# Changing an antibody Fv against an Aneurinibacillus DUF1659 protein

The target is a DUF1659 domain-containing protein from Aneurinibacillus: MSIVTAPESAQLVLVLQDGVDVKGNPRIKRRKLGPIRAAASSQEVYDTASAIASLQSLSFLRAEQVVQTQIEQG

The starting Fv has a heavy chain (HC) and a light chain (LC), each numbered sequentially: VH: EVKLVESGGGLVQPGGSRKLSCAASGFTFSSYLMAWVRQAPGKGPEWVAFISLNNVLIYYADTVTGRFTISRENAKNTLYLEMSSLRSEDTAMYYCARKDNDPRIGEPYDYWGQGTSVTVSS VL: DVVMTQTPLSLPVSLGDQASISCRSSQSLLESDGDTQLHWYLQKPGQSPKLLIYKVSNRFSGVPDRFSGSGSGTDFTLKISRVEAEDLGVYFCSQSDLYTATFGGGTKLEIK

Predicted starting complex, target first:
Amino acid sequence: MSIVTAPESAQLVLVLQDGVDVKGNPRIKRRKLGPIRAAASSQEVYDTASAIASLQSLSFLRAEQVVQTQIEQG
Amino acid sequence: EVKLVESGGGLVQPGGSRKLSCAASGFTFSSYLMAWVRQAPGKGPEWVAFISLNNVLIYYADTVTGRFTISRENAKNTLYLEMSSLRSEDTAMYYCARKDNDPRIGEPYDYWGQGTSVTVSS
Amino acid sequence: DVVMTQTPLSLPVSLGDQASISCRSSQSLLESDGDTQLHWYLQKPGQSPKLLIYKVSNRFSGVPDRFSGSGSGTDFTLKISRVEAEDLGVYFCSQSDLYTATFGGGTKLEIK
């Protein structure tokens, strides 16, 4: 018996700055985008996130990729 | 000059298939998010599908999910829409559209092609 | 989804008249950053839509200053101060998010 991993869904999250708090620290807003191609490289994901972030006025801090992997016995 | 030229439309029977193409010129195609938008006769436009720079992020309208496939070939400056299982309600003018990437302008589709007509008739 | 409703459906005018077109959204379009992604397009007969106004009130490149947009929240207006023959066609309002858009049903500007 072998362990089988199934193709996962991956979510792209934009991490944006929505102003500053009373102490002057960046106030963080996370915008969850839909599923992305799981095999996409980090450069491809970043380029896509950067292009989408440019469509709105909040400052783009970083992209995050959230991956779910299904692990089952085959 | 920004230019988008669609092709591949025509008359097709219900259940049939079509592949539309959109040739882009006058801008750096690989740097722009792209979409297909359709317009039935006498109606407002309806967004159909969205594709990011490198096929990383792809979205479909519920009305076409599972039947249409958006893709692009950046080396050929071409956007595609593969349509299958076509229905009469898919009858429309199909436009490719560029999403503006200037931070000052924001999220509108700034340039649209001339469109290619798809008619699904039994 | 956001529903965009335009009034009137048809707006007959004489050349030189002022024209006013209304657009309403089913929910507020004001975003937390203060932006409002409400846009206007003109579709002349036999042509594809062309962007006129972005973010409520900003004229796109090449758009004459007789076009102006206003509004906030759920209620928006496009005004044409002196209608010219080249302004005839169907006007659409639109809201957008990062990758989709929805459009109104259109307002046809035509000669009386």

Every structure here, and every gain, loss or preservation of binding, is computed rather than measured.

## Round 1: HC p.Val56Leu

What does lengthening this CDR-H2 side chain do?

Predicted binding stays about the same. The starting design has no reliable pose, while the variant sets HC Leu56 against target Ile36, Arg37, Val45 and Thr48. Those contacts bring no clear advantage, so the start remains the parent sequence, the best design so far and the basis for the next round.

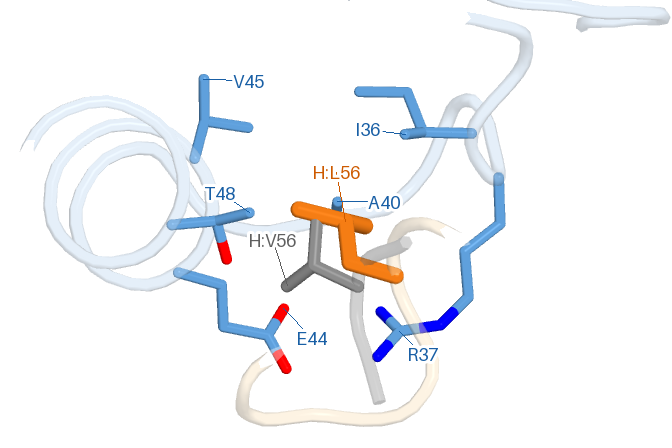
HC p.Val56Leu, with the old side chain gray, the new one orange, and target residues including Ile36, Arg37, Val45 and Thr48 blue. Here and below, any dashes link polar atoms that lie close in one sampled model; the description keeps to bonds found in a majority of the models.

## Round 2: LC p.Ser32Thr

Does an extra methyl group in CDR-L1 matter?

The change is expected to be roughly neutral. Threonine keeps serine's hydroxyl, but neither design can be placed on the target reliably enough to compare contacts. The parent sequence stands.

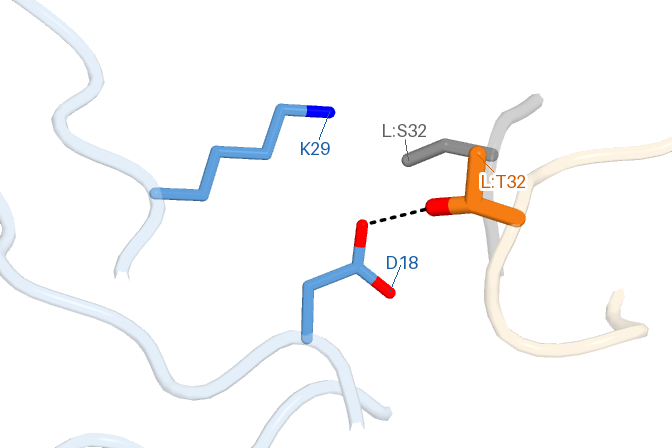
LC p.Ser32Thr with target Asp18 and Lys29.

## Round 3: LC p.Gln37Tyr and LC p.Leu98Gln

How does the design fare with a new ring in CDR-L1 and an amide in CDR-L3?

The pair is predicted to impair binding. With no trustworthy pose before or after, contacts cannot explain the loss, and neither change can be singled out. Both are dropped.

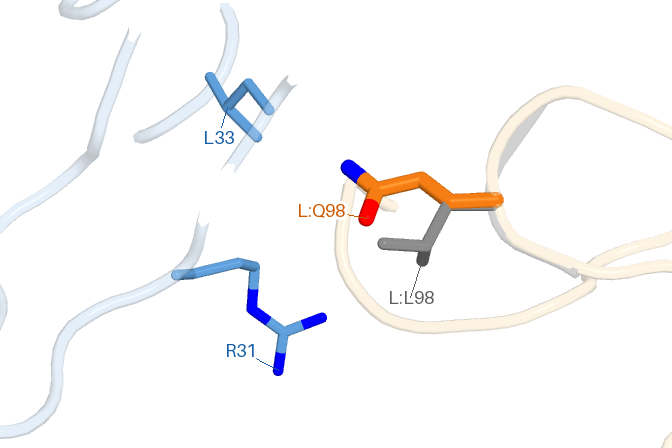
LC p.Leu98Gln with target Arg31 and Leu33, the old binder overlaid on the new pose.

## Round 4: HC p.Glu107Lys

What follows from reversing a charge in CDR-H3?

Binding is predicted to improve greatly. The Fv now adopts a credible pose, with HC Lys107 resting against target Leu55. Lysine's long hydrocarbon stem plausibly suits that leucine. Its positive charge, however, lies near target Arg31, which should be unfavorable, so the contacts do not fully explain the gain. This variant becomes the parent sequence.

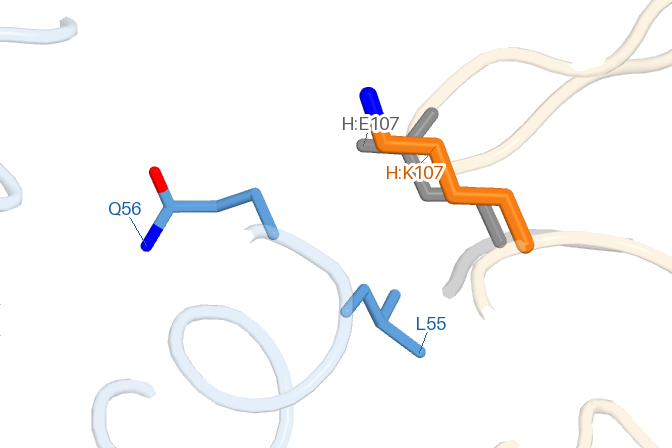
HC p.Glu107Lys with target Leu55 and Gln56.

## Round 5: HC p.Asn54Pro and HC p.Leu57Arg

What happens when CDR-H2 takes a proline and an arginine?

Together they are expected to hurt badly. HC Pro54 still touches target Glu44 but lacks the backbone hydrogen bond that HC Asn54 makes to target Arg37, although HC Asn55 picks one up. HC Leu57 lies against target Leu12, Leu33, Gly34, Ile36 and Thr48. Arginine reaches target Pro35 and bonds to the backbone of target Leu33, but leaves Leu12 and Thr48. A charge may suit this largely nonpolar patch poorly, though either change could be responsible. Neither is kept.

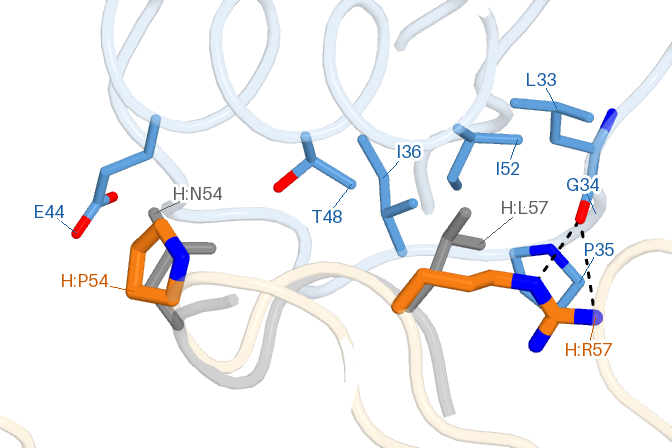
HC p.Leu57Arg and p.Asn54Pro with target residues including Leu33, Pro35, Ile36 and Glu44.

## Round 6: HC p.Ser52Leu and HC p.Leu57Glu

How does CDR-H2 respond to a leucine at one position and an acid at another?

Predicted binding falls sharply. In the parent sequence, HC Ser52 meets target Thr48 and HC Leu57 covers the neighboring nonpolar patch, whereas the variant has no dependable pose. Crowding by the leucine and burial of the acid are both possible causes. The pair is discarded.

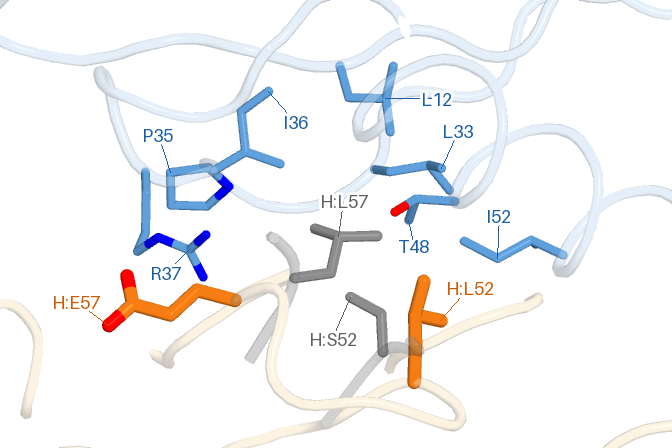
HC p.Leu57Glu and p.Ser52Leu with target residues including Leu12, Leu33, Ile36 and Thr48.

## Round 7: HC p.Pro103Ser

What does exchanging a CDR-H3 proline for serine do?

It is expected to help. HC Pro103 only grazes target Ser54, while serine forms a hydrogen bond with it, backbone to backbone, and contacts target Gln56. Unlike proline, serine has a backbone NH and considerable freedom to turn, which may let the loop settle against the end of the target helix. HC Leu53 also gains contact with target Thr48, including a backbone hydrogen bond. The change joins the parent sequence.

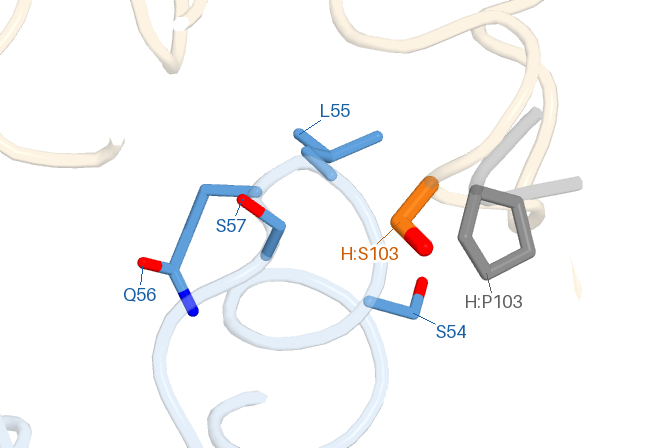
HC p.Pro103Ser with target Ser54, Leu55, Gln56 and Ser57.

## Round 8: HC p.Val56Arg and HC p.Lys107Gly

What if CDR-H2 gains a positive charge while CDR-H3 gives one up?

The combination is predicted to impair binding severely. HC Val56 nestles among target Ile36, Glu44, Val45 and Thr48 and pairs its backbone with that of target Arg37, while HC Lys107 meets target Leu55. The variant cannot be placed reliably. Arginine may be too large for valine's site, and glycine has no stem to offer the leucine, but their effects cannot be separated. The parent sequence stays.

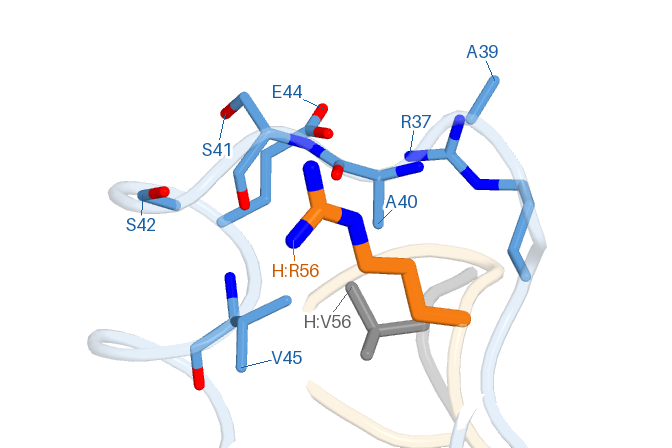
HC p.Val56Arg overlaid on the earlier design's pose, with target residues including Arg37, Ala40, Glu44 and Val45.

## Round 9: LC p.Asp97Met

How does methionine compare with aspartate in CDR-L3?

Methionine is expected to hurt. LC Asp97 forms a salt bridge with target Arg31, and its uncharged replacement finds no lasting contact. LC Leu98 also loses touch with that arginine, and HC Ser52 and Leu53 lose their hydrogen bonds to target Thr48. The charge pair may therefore help position the wider interface. Aspartate is retained.

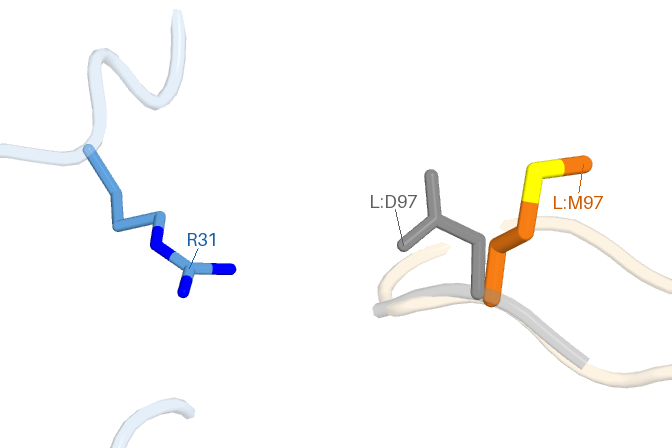
LC p.Asp97Met with target Arg31.

## Round 10: HC p.Asn54Asp and HC p.Val56Phe

What do an acid and an aromatic ring do in CDR-H2?

A large loss of binding is predicted. HC Asp54 puts a negative charge beside target Glu44. HC Phe56 occupies much of valine's site but misses target Val45. Both positions lose their backbone hydrogen bonds to target Arg37, and HC Ser52 and Leu53 lose theirs to target Thr48. Repulsion, bulk or both may displace the loop, and neither change is carried forward.

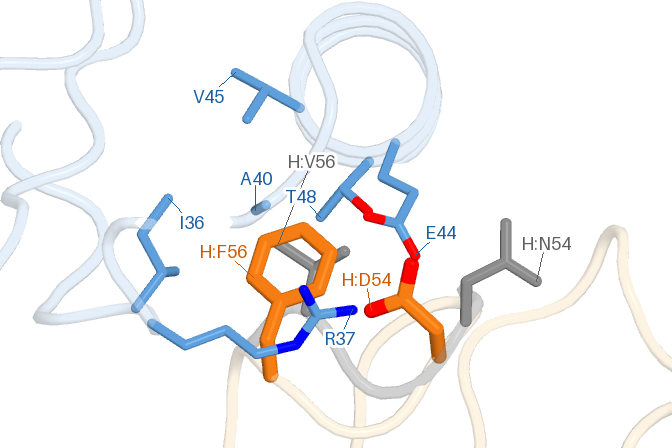
HC p.Val56Phe and p.Asn54Asp with target residues including Arg37, Glu44, Val45 and Thr48.

## Round 11: HC p.Lys107Tyr

What is the effect of tyrosine in place of the CDR-H3 lysine?

It is predicted to impair binding greatly. Locally the exchange looks attractive: tyrosine keeps the contact with target Leu55 and replaces the like-charge encounter with target Arg31 by a hydrogen bond. HC Ser103 reaches target Leu55 as well. Elsewhere, though, HC Leu33 leaves target Ala51, HC Val56 leaves target Val45, and HC Ser52 loses its hydrogen bond to target Thr48. Accommodating the ring may shift the whole Fv. Lysine stays.

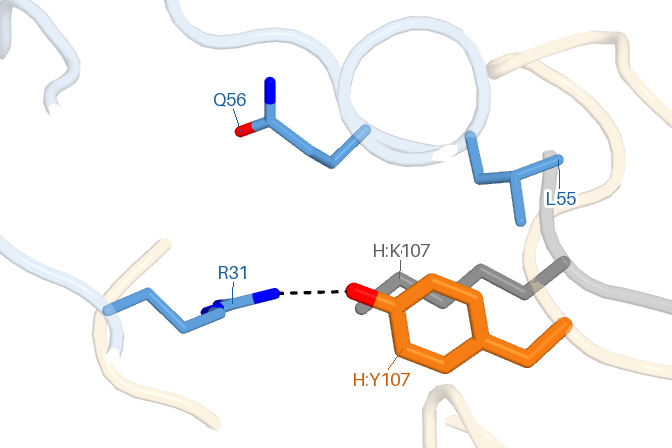
HC p.Lys107Tyr with target Arg31, Leu55 and Gln56.

## Round 12: HC p.Leu53Ile and HC p.Lys107Gly

How does moving a side-chain branch in CDR-H2 combine with glycine in CDR-H3?

The two are expected to hurt. HC Ile53 keeps leucine's contacts with target Asp47 and Ala51 but not Thr48, and HC Gly107 scarcely reaches target Leu55. HC Ser52 also leaves target Thr48. HC Asn54 trades its hydrogen bond to target Arg37 for one to Thr48, and HC Val56 gains target Ala40, apparently without making up the difference. The loss cannot be assigned to either change, and both are dropped.

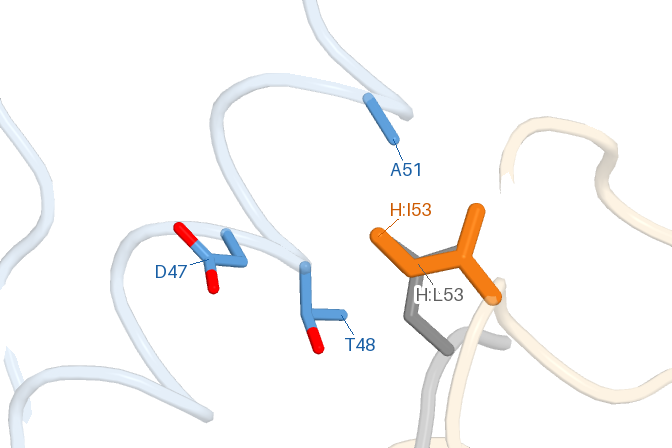
HC p.Leu53Ile with target Asp47, Thr48 and Ala51.

## Round 13: LC p.Asp97Tyr

What happens when the CDR-L3 aspartate becomes aromatic?

The change is expected to hurt considerably. The salt bridge to target Arg31 disappears, tyrosine makes no persistent contact, and HC Val56 loses target Val45. Together with the methionine result, this suggests that the negative charge is what matters here. The parent sequence is unchanged.

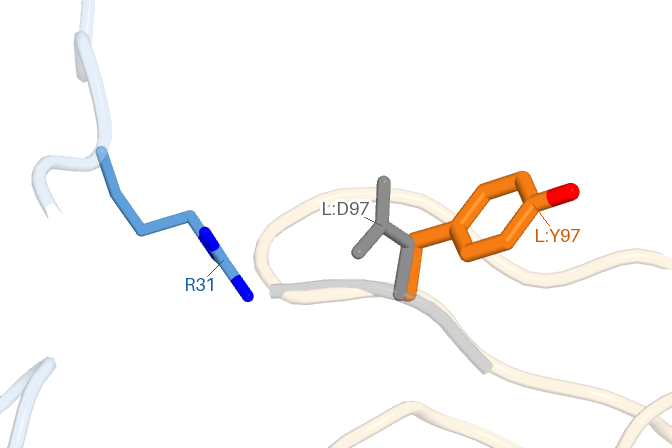
LC p.Asp97Tyr with target Arg31.

## Round 14: HC p.Ser52Gly

What does trimming this CDR-H2 serine to glycine do?

Binding is predicted to be much impaired. HC Ser52 both touches and hydrogen-bonds to target Thr48, and without its side chain no convincing pose emerges. The hydroxyl probably helps anchor the loop, and glycine may also make it too flexible. Serine is kept.

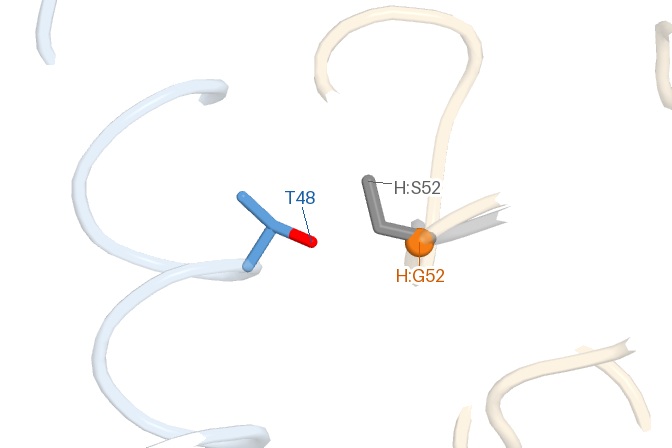
HC p.Ser52Gly with target Thr48.

## Round 15: LC p.Tyr99Phe

Does the hydroxyl of this CDR-L3 tyrosine matter?

Removing it is predicted to leave binding about level. Phenylalanine gives up the hydrogen bond to the backbone of target Leu33 but still lies against that residue, so the bond appears to add little. The parent sequence keeps tyrosine.

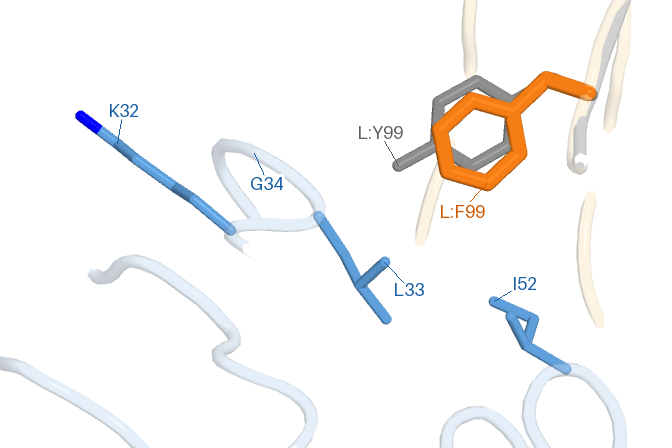
LC p.Tyr99Phe with target Lys32, Leu33, Gly34 and Ile52.

## Round 16: HC p.Asn55Gly and HC p.Asp102Thr

What comes of glycine in CDR-H2 together with threonine in CDR-H3?

The pair is predicted to improve binding. HC Asn55 merely brushes target Arg37, whereas glycine hydrogen-bonds to it through the backbone, perhaps because it turns more easily. HC Asp102 has only a faint contact with target Ser54, and threonine has no stable one.

Nearby, HC Asn54 gains hydrogen bonds to target Thr48 and the backbone of target Glu44, and HC Asn101 reaches target Ala51, while HC Leu53 withdraws from target Thr48 and Ala51. Neither change is tested alone, so the gain belongs to the pair, and both enter the parent sequence.

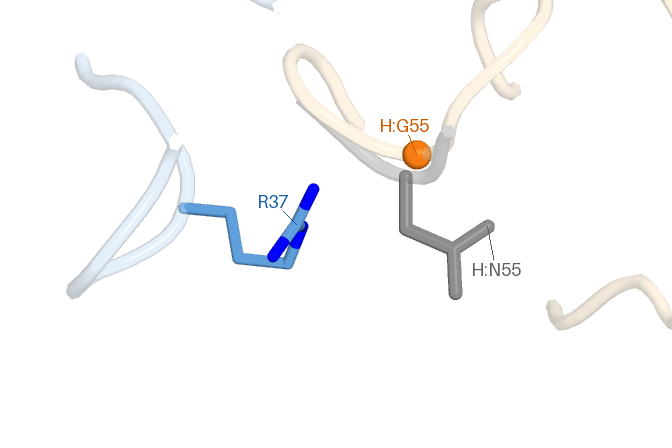
HC p.Asn55Gly with target Arg37.

## Round 17: HC p.Leu53Tyr

How does tyrosine fare in place of this CDR-H2 leucine?

It is expected to hurt a great deal. Either side chain touches target Asp47, but with tyrosine, HC Ser52 parts from target Thr48 and HC Leu33 from target Ala51. The ring may push the heavy chain off the helix, a cost that a new hydrogen bond from LC Asp33 to target Ser57 does not appear to repay. Leucine remains.

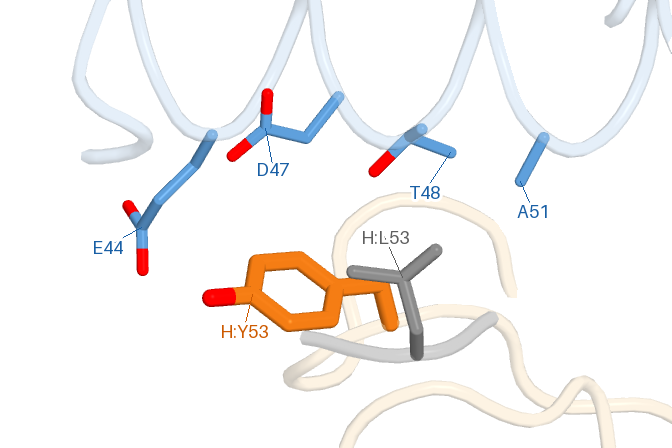
HC p.Leu53Tyr with target Glu44, Asp47, Thr48 and Ala51.

## Round 18: HC p.Ser52Glu

What does a longer, acidic side chain do in place of HC Ser52?

Glutamate is predicted to impair binding markedly. Like serine, it touches and hydrogen-bonds to target Thr48. Yet HC Asn54 loses its bonds to target Glu44 and Thr48, and HC Leu53 takes over target Ala51 from HC Leu33. The longer side chain seems to keep its own contact at its neighbors' expense, and it is not adopted.

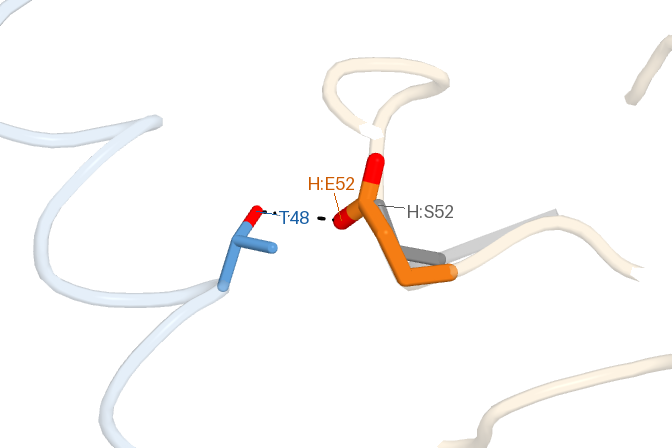
HC p.Ser52Glu with target Thr48.

## The resulting design and what the target favors

The best design carries HC p.Asn55Gly, p.Asp102Thr, p.Pro103Ser and p.Glu107Lys: VH: EVKLVESGGGLVQPGGSRKLSCAASGFTFSSYLMAWVRQAPGKGPEWVAFISLNGVLIYYADTVTGRFTISRENAKNTLYLEMSSLRSEDTAMYYCARKDNTSRIGKPYDYWGQGTSVTVSS VL: DVVMTQTPLSLPVSLGDQASISCRSSQSLLESDGDTQLHWYLQKPGQSPKLLIYKVSNRFSGVPDRFSGSGSGTDFTLKISRVEAEDLGVYFCSQSDLYTATFGGGTKLEIK

It is predicted to bind far better than the start, with moderate confidence in the modelled interface.

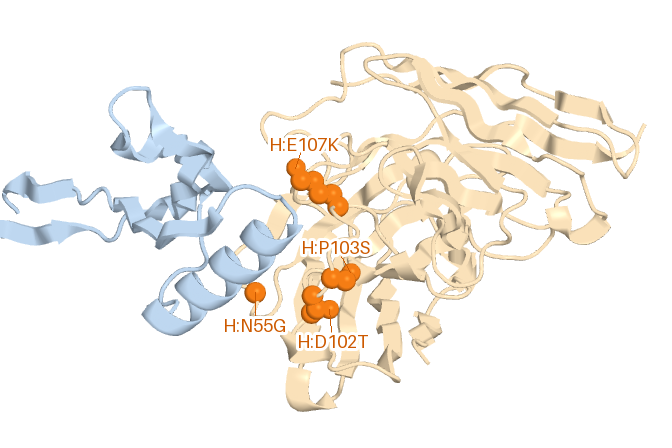
The whole final complex, with the target pale blue, the binder pale orange and the side chains that differ from the start as orange spheres.

The predictions favor a compact CDR-H2 fitted against target Arg37 and the helix bearing Glu44 and Thr48. HC position 52 does best with serine's small hydroxyl side chain, and HC position 53 prefers leucine to tyrosine. Neutral HC Asn54, flexible Gly55 and aliphatic Val56 supply backbone hydrogen bonds to target Arg37, while HC Leu57 covers target Leu12, Leu33 and Ile36. Preferences at HC positions 54 to 57 rest mainly on paired changes and are less certain.

Farther along the helix, HC Leu33 and LC Leu98 provide nonpolar surface for target Ile52 and Leu55. In CDR-H3, the predictions favor serine over proline at position 103, and lysine at 107 despite the nearby positive charge of target Arg31. That arginine is best matched by an acid at LC position 97, and CDR-L1 adds hydrogen bonds to target Lys29 and Ser57.

The predictions argue against giving up that salt bridge, adding charge or bulky rings to CDR-H2, and accepting an attractive local contact that costs the heavy chain its hold on target Thr48 and Ala51.